# Side-chain preferences of a nanobody designed against a HigB family toxin

The target is a HigB family toxin from a type II toxin-antitoxin system, and the binder is a nanobody.

Target sequence: MHVISEKMLREFWVVHPDSEAPLRAWSRVVNQAKWKTFADVREAIPHADLVGDLTVFNIGENRYRLIVAVHTNRGKVFVRHVLTHPEYDRGQWKEKPSPPRHQSKTKAPQRKDKPE

Starting nanobody sequence: EVQLVESGGGLVQAGDSLRLSCTASGRTDGVLLTAWFRQAPGKEREFVSVIPWINGRKDYADSVRGRFSISADSAKNTVYLQMNSLKPEDTAVYYCAVNRRLSDGSARSPDAYDHWGQGTQVTVSS

Predicted starting complex, target first:
């Protein structure tokens, strides 16, 4: 999978130096991975969570959250947010653009072969 | 290649404490797991503790839980094993090990690790 953008990871660990080693390890796993399903994600990086269309990773002993969009059909992982635990708990990262007007969606956890 | 050097071993008395260090050099980026194992004479290599670098969820063998603590200093590329309340049964060569590639095995298995240090002797007298 190709990570877009590693610059966001670097900018975060400049401010939070103890996140560098965990984030570099995360990036290495993703760059070597060929994910097709969310089960593949959790097998590679245990305790990953699916929240809507986003995947959330625990980084550095729960101090940080890495929030990404996984596009299995394109082989890409888009970094959306890198947050401290308090920033994550505030939930503002969920305020990204609203879904289209049509609201025929399932809310149940499901495996998806491609992003929406 | 990753190179691992353990230090901090020695001869101590039962009840004493020691801190082992594992310093990584070379290709240290993207290390996924760092673990401690030990091997007493005539025994197989035994899991002691592991720290997964991504999420930091530590694990310990039951025989050391509550006495040993694994920690990391990423700025120094160093992992520590704090060993408290040492017992004669803790006498062994202690090895650090890392995994830089995805593994389908348990993090408690030696087979999950692709690089090992030379080991450091810990001897606990009664």
């Amino acid at each position: 999978m190709h990570v877009i953008s590693e610059k966001m990871l670097r900018e975060f660990w400049v401010v939070h130096p103890d996140s560098e080693a965990p984030l570099r390890a995360w990036s290495r796993v993703v760059n070597q991975a060929k994910w097709k399903t969310f089960a593949d994600v959790r097998e590679a990086i245990p305790h990953a969570d699916l929240v809507g269309d986003l995947t959330v990773f625990n980084i550095g002993e729960n101090r940080y959250r890495l929030i990404v969009a996984v596009h299995t059909n394109r082989g890409k992982v888009f970094v959306r947010h890198v947050l401290t635990h308090p920033e994550y708990d505030r939930g503002q990262w969920k305020e990204k653009p609203s879904p289209p007007r049509h609201q025929s969606k399932t809310k149940a956890p499901q495996r998806k072969d491609k992003p929406e | 290649e990753v190179q691992l050097v353990e230090s901090g071993g020695g001869l101590v008395q039962a009840g004493d404490s020691l801190r082992l260090s594992c310093t990584a050099s070379g290709r240290t980026d993207g290390v996924l797991l760092t673990a401690w194992f030990r091997q007493a004479p005539g025994k197989e290599r035994e899991f002691v503790s592991v720290i997964p670098w991504i999420n930091g969820r530590k694990d310990y063998a039951d025989s050391v839980r509550g006495r040993f603590s694994i920690s990391a200093d990423s700025a120094k590329n160093t992992v520590y094993l704090q060993m408290n309340s040492l017992k004669p049964e803790d006498t062994a060569v202690y090895y650090c090990a890392v995994n830089r590639r995805l593994s389908d095995g348990s993090a408690r298995s030696p087979d999950a690790y692709d690089h090992w240090g030379q080991g450091t002797q810990v001897t606990v007298s009664s």

The site centres on a target helix that carries Ala21, Arg24, Ala25, Trp26, Arg28, Val29 and Gln32. It extends to Ile45 and His47 in a loop and to the stretch from Asn58 to Glu61. Residues are numbered sequentially along each chain, not by an antibody convention. All structures and effects come from computer predictions, and none is measured.

## Trial 1. Position 32 in CDR1

Mutating binder leucine 32 to isoleucine is predicted to improve binding greatly over the starting design. Leucine rests on target Ala25 and Val29, whereas isoleucine lies against Arg28 and Val29. In CDR3, binder Arg100 gains packing with target Arg28 and a backbone hydrogen bond to target Gln32, which binder Leu102 now also touches.

The two side chains are isomers, so shape is the likely cause: branching nearer the backbone may seat both loops better on the helix. This variant becomes the current lead.

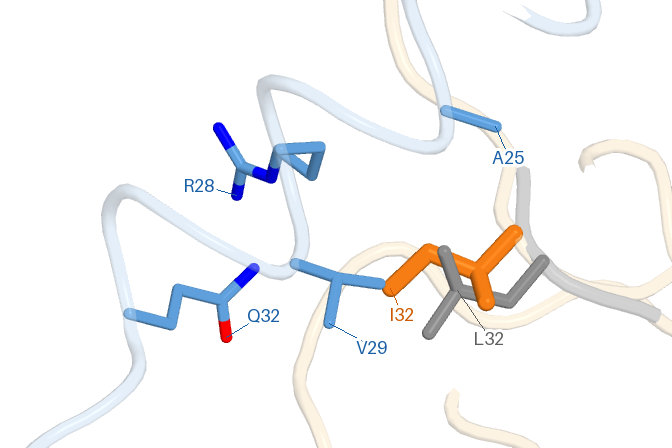
Binder leucine 32 to isoleucine beside target Ala25, Arg28, Val29 and Gln32, with the old side chain gray, the new one orange and target residues blue. Throughout, dashed lines are the polar contacts of just the one model drawn; only those that persist from model to model count as bonds in the text.

## Trial 2. Position 30 in CDR1

With binder glycine 30 mutated to phenylalanine, computed binding goes down sharply. Glycine only grazes target Arg24, Ala25 and Arg28, and the variant cannot be placed reliably on the target. A ring may not fit so near the helix, or the loop may need glycine's flexibility. Gly30 stays.

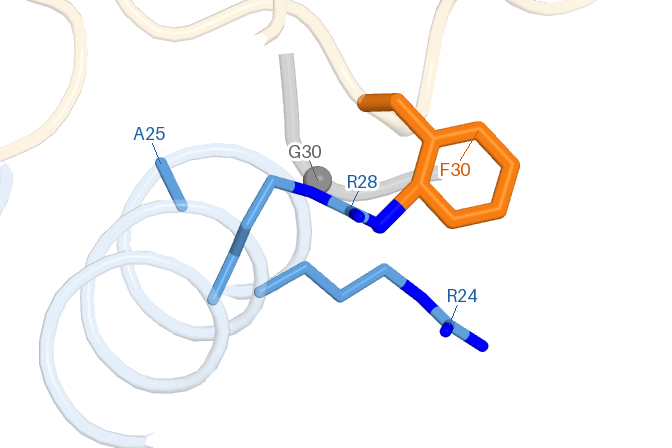
Binder glycine 30 to phenylalanine, with target Arg24, Ala25 and Arg28.

## Trial 3. Position 32 in CDR1

Changing binder isoleucine 32 to valine is expected to reduce affinity substantially. Valine still meets target Arg28 and Val29 and adds Ala25, but the backbone hydrogen bond between binder Arg100 and target Gln32 disappears. Valine branches like isoleucine and is a carbon shorter, which suggests that length matters along with shape. Ile32 is retained.

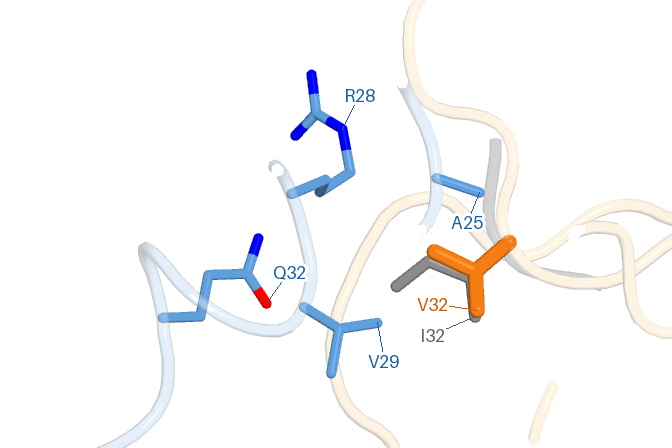
Binder isoleucine 32 to valine, with target Ala25, Arg28, Val29 and Gln32.

## Trial 4. Position 31 in CDR1

The binder mutation valine 31 to arginine underperforms the current lead in silico. Either residue makes only marginal contact with target Ala25, so the contacts do not explain the loss. The mutation is dropped.

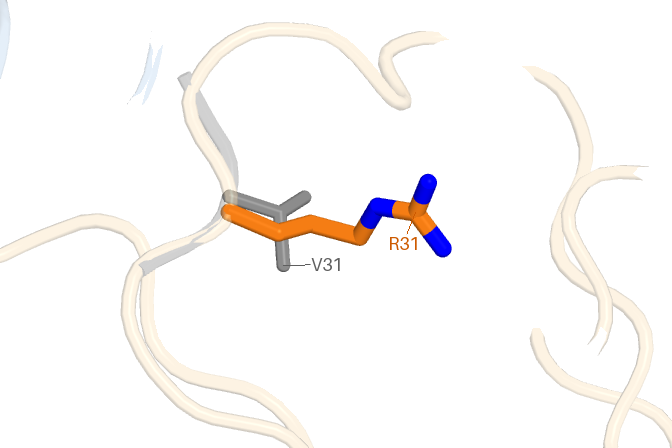
Binder valine 31 to arginine, with no target residue close enough to be drawn.

## Trial 5. Position 29 in CDR1

Mutating binder aspartate 29 to tyrosine is predicted to impair binding. Aspartate only brushes target Arg24, while tyrosine packs against it. The added contact brings no net benefit, perhaps because a bulky ring is awkward at this arginine-lined part of the site. Asp29 remains.

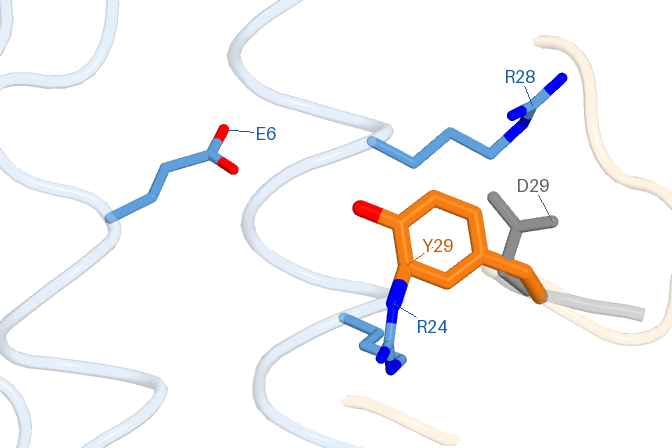
Binder aspartate 29 to tyrosine, with target Glu6, Arg24 and Arg28.

## Trial 6. Positions 100 and 101 in CDR3

Two binder mutations, arginine 100 to leucine and arginine 101 to lysine, together make computed binding go up. Arg100 holds a positive charge close to target Arg28. Leucine removes that charge while keeping the packing on Arg28 and the backbone hydrogen bond to target Gln32. Position 100 loses its backbone hydrogen bond to Arg28, but binder Asp29 and Gly30 each gain one. Position 101 stays at the fringe of Gln32.

Relief of charge repulsion is a plausible reason, although neither mutation is tested alone. Both are carried into the current lead.

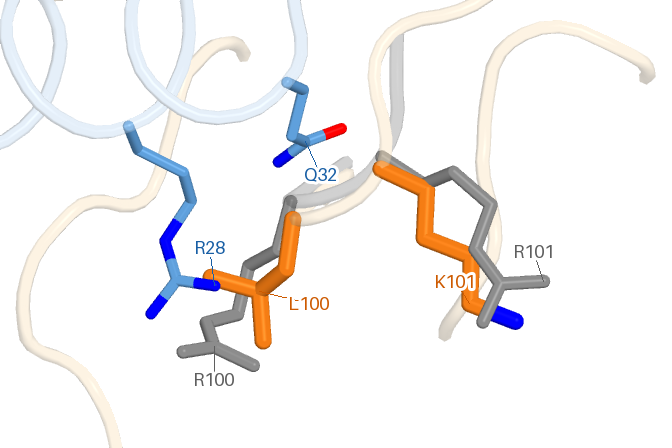
Binder arginine 100 to leucine and arginine 101 to lysine, with target Arg28 and Gln32.

## Trial 7. Position 57 in CDR2 and position 100 in CDR3

Combining binder arginine 57 to leucine with leucine 100 to arginine is expected to reduce affinity greatly. The nanobody adopts a different pose. Position 57 leaves target His47 for Thr37, Phe38 and Val70, and position 100 gives up Arg28 and Gln32 without finding a stable partner. Earlier designs hold the original site with Arg100, which casts suspicion on Leu57 without isolating it. Neither mutation is kept.

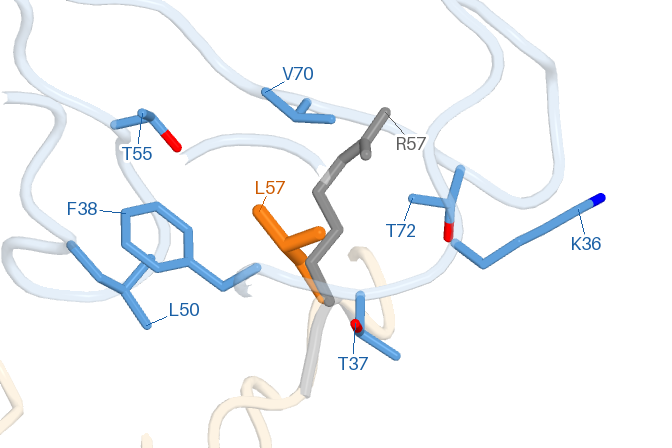
Binder arginine 57 to leucine near target Thr37, Phe38 and Val70, with the old binder laid onto the new pose.

## Trial 8. Positions 55 and 57 in CDR2

A variant with binder asparagine 55 to alanine and arginine 57 to leucine underperforms by a wide margin in silico. In the current lead, Asn55 forms a backbone-to-backbone hydrogen bond with target Glu61, and Arg57 lies against target His47. The variant's placement is too uncertain to assign contacts. These polar residues may help position CDR2, though their roles cannot be separated here. Both are retained.

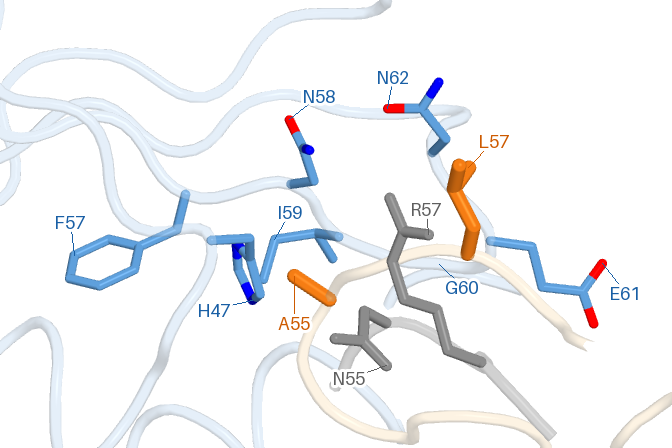
Binder asparagine 55 to alanine and arginine 57 to leucine, with target His47, Asn58, Gly60 and Glu61.

## Trial 9. Position 102 in CDR3

Computed binding goes down when binder leucine 102 is mutated to proline. Proline preserves the packing against target Val29 and Gln32 but loses the backbone hydrogen bond to Gln32. Because proline has no amide hydrogen to donate and restricts the backbone, the cost probably lies in the main chain. Leu102 stays.

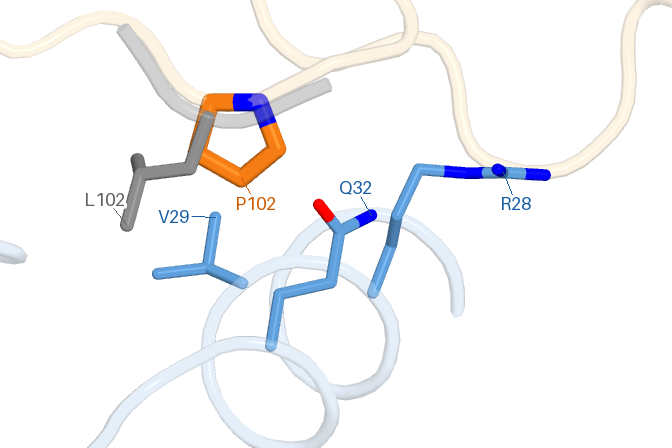
Binder leucine 102 to proline, with target Arg28, Val29 and Gln32.

## Trial 10. Position 29 in CDR1 and position 102 in CDR3

Binder aspartate 29 to tryptophan, paired with leucine 102 to asparagine, is predicted to impair binding severely. Tryptophan keeps the packing on target Arg24 and the backbone hydrogen bond to Arg28 that aspartate makes in the current lead. Asparagine retains the contact with target Val29 and the backbone hydrogen bond to Gln32, but no longer packs against Gln32. Binder Leu100 gains a backbone hydrogen bond to Arg28.

These modest shifts do not account for so large a loss. Another ring at position 29, or a polar amide beside the hydrophobic target Val29, could contribute. The pair is discarded.

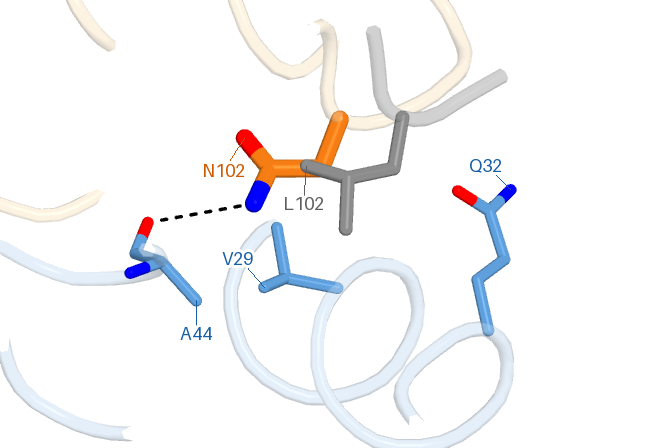
Binder leucine 102 to asparagine, with target Val29, Gln32 and Ala44.

## Trial 11. Position 100 in CDR3

Mutating binder leucine 100 to tyrosine is expected to reduce affinity. Both residues lie against target Arg28 and form a backbone hydrogen bond to target Gln32, so the contacts leave the difference unexplained. The current lead keeps Leu100.

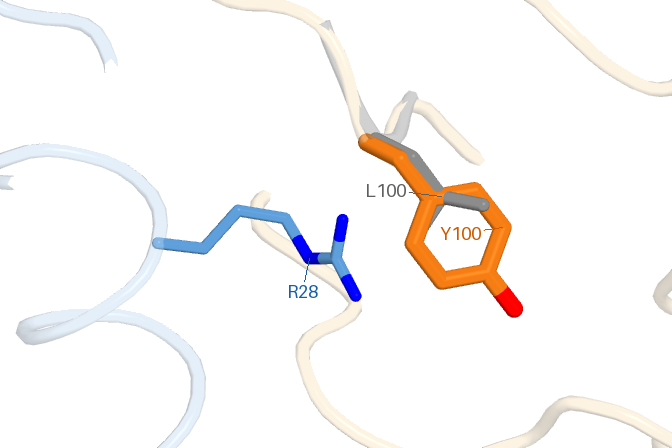
Binder leucine 100 to tyrosine, with target Arg28.

## Trial 12. Position 29 in CDR1

Binder aspartate 29 to serine leaves computed binding essentially unchanged. Serine replaces packing on target Arg24 with a hydrogen bond and keeps the backbone hydrogen bond to Arg28. The negative charge therefore seems dispensable, and the tyrosine and tryptophan variants more likely reflect a problem with bulk. With no gain, Asp29 stays.

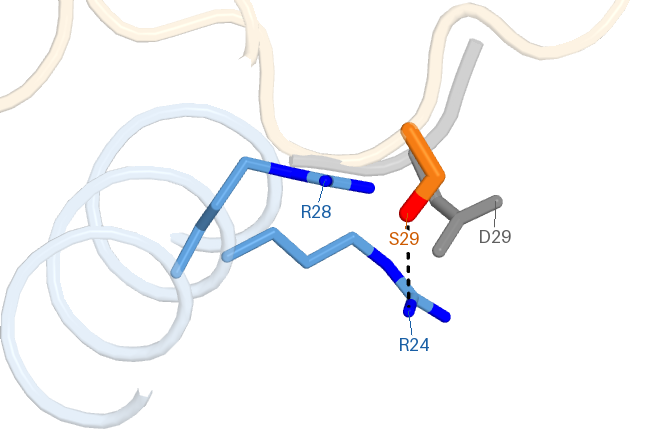
Binder aspartate 29 to serine, with target Arg24 and Arg28.

## Trial 13. Position 56 in CDR2 and position 102 in CDR3

Binder glycine 56 to arginine with leucine 102 to alanine performs about as well as the current lead in silico. Glycine scarcely reaches target Glu61, whereas arginine packs against Gly60 and Glu61. Alanine gives up the packing on target Val29 and Gln32 but keeps the backbone hydrogen bond to Gln32. A gain may offset a loss, or both effects may be small. Neither mutation is adopted.

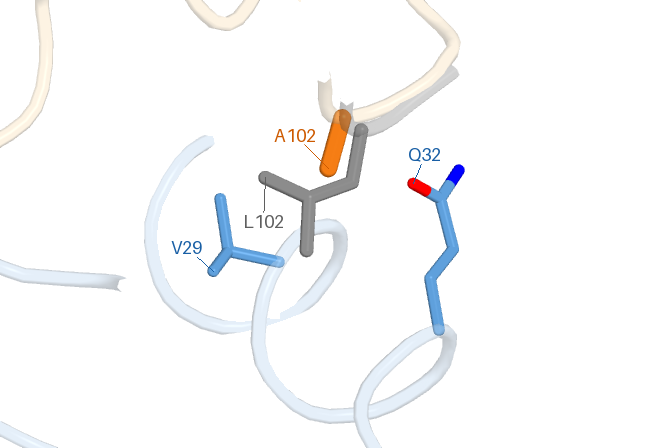
Binder leucine 102 to alanine, with target Val29 and Gln32.

## Trial 14. Positions 55 and 57 in CDR2

For binder asparagine 55 to arginine together with arginine 57 to leucine, computed binding goes down steeply. No dependable pose emerges, so the earlier contacts with target Glu61 and His47 cannot be traced. Every variant containing Leu57 loses or changes the pose, which suggests a role for Arg57, although each carries a second mutation. The current lead is unchanged.

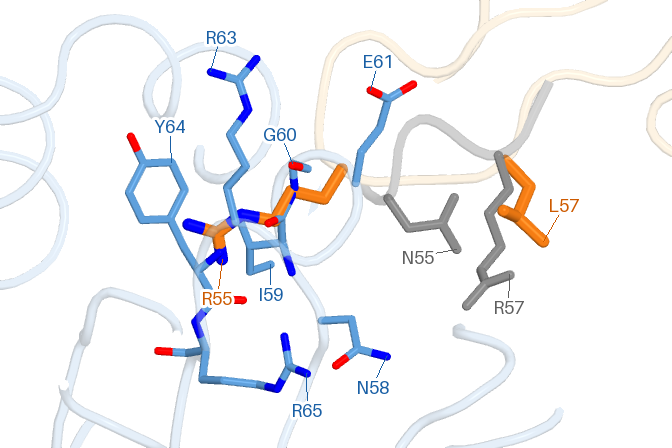
Binder asparagine 55 to arginine and arginine 57 to leucine, laid onto the earlier design's pose near target Asn58, Gly60, Glu61 and Arg63.

## Trial 15. Position 56 in CDR2

Mutating binder glycine 56 to tyrosine is expected to enhance affinity. Where glycine only skims target Glu61, tyrosine packs against Gly60 and Glu61. A flat ring suits the backbone left exposed by a target glycine, and it probably covers otherwise unused surface. Arginine reaches the same residues in trial 13, where the accompanying mutation obscures its effect. Tyr56 joins the current lead.

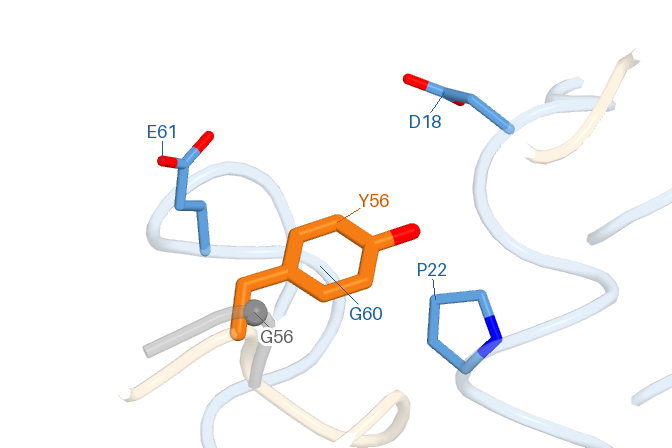
Binder glycine 56 to tyrosine, with target Asp18, Pro22, Gly60 and Glu61.

## The final design

The best design overall carries leucine 32 to isoleucine, glycine 56 to tyrosine, arginine 100 to leucine and arginine 101 to lysine. It far outperforms the starting nanobody in silico, and its interface is predicted with confidence.

Final sequence: EVQLVESGGGLVQAGDSLRLSCTASGRTDGVILTAWFRQAPGKEREFVSVIPWINYRKDYADSVRGRFSISADSAKNTVYLQMNSLKPEDTAVYYCAVNLKLSDGSARSPDAYDHWGQGTQVTVSS

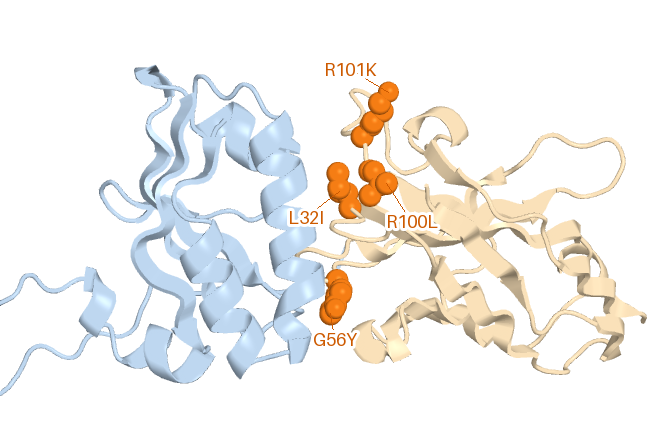
The final complex, with the target pale blue, the binder pale orange and side chains that differ from the start as orange spheres.

## What the target wants from a binder

Along the target helix, the predictions favor aliphatic side chains backed by main-chain hydrogen bonds. Binder position 32 does best with isoleucine against target Arg28 and Val29. Leucine at 100, introduced with Lys101, covers Arg28 without a like charge. Leucine at 102 covers target Val29 and Gln32, though its backbone hydrogen bond may matter more than its side chain. Near target Arg24 and Arg28, the predictions favor a small polar residue at binder position 29 and glycine at 30.

In CDR2, they favor tyrosine at 56 over target Gly60 and Glu61, with Asn55 beside target Asn58 and Arg57 against His47. Binder Trp53 rests on target Ala21, while Ile54 packs against Ala25, Trp26, Val29 and Ile45 and bonds to the Gly60 backbone. Neither is varied, so their importance is inferred from contacts alone.

The predictions disfavor aromatic rings at binder positions 29, 30 and 100, arginine at 31, valine or leucine at 32, proline at 102, and the tested combinations that put leucine at 57.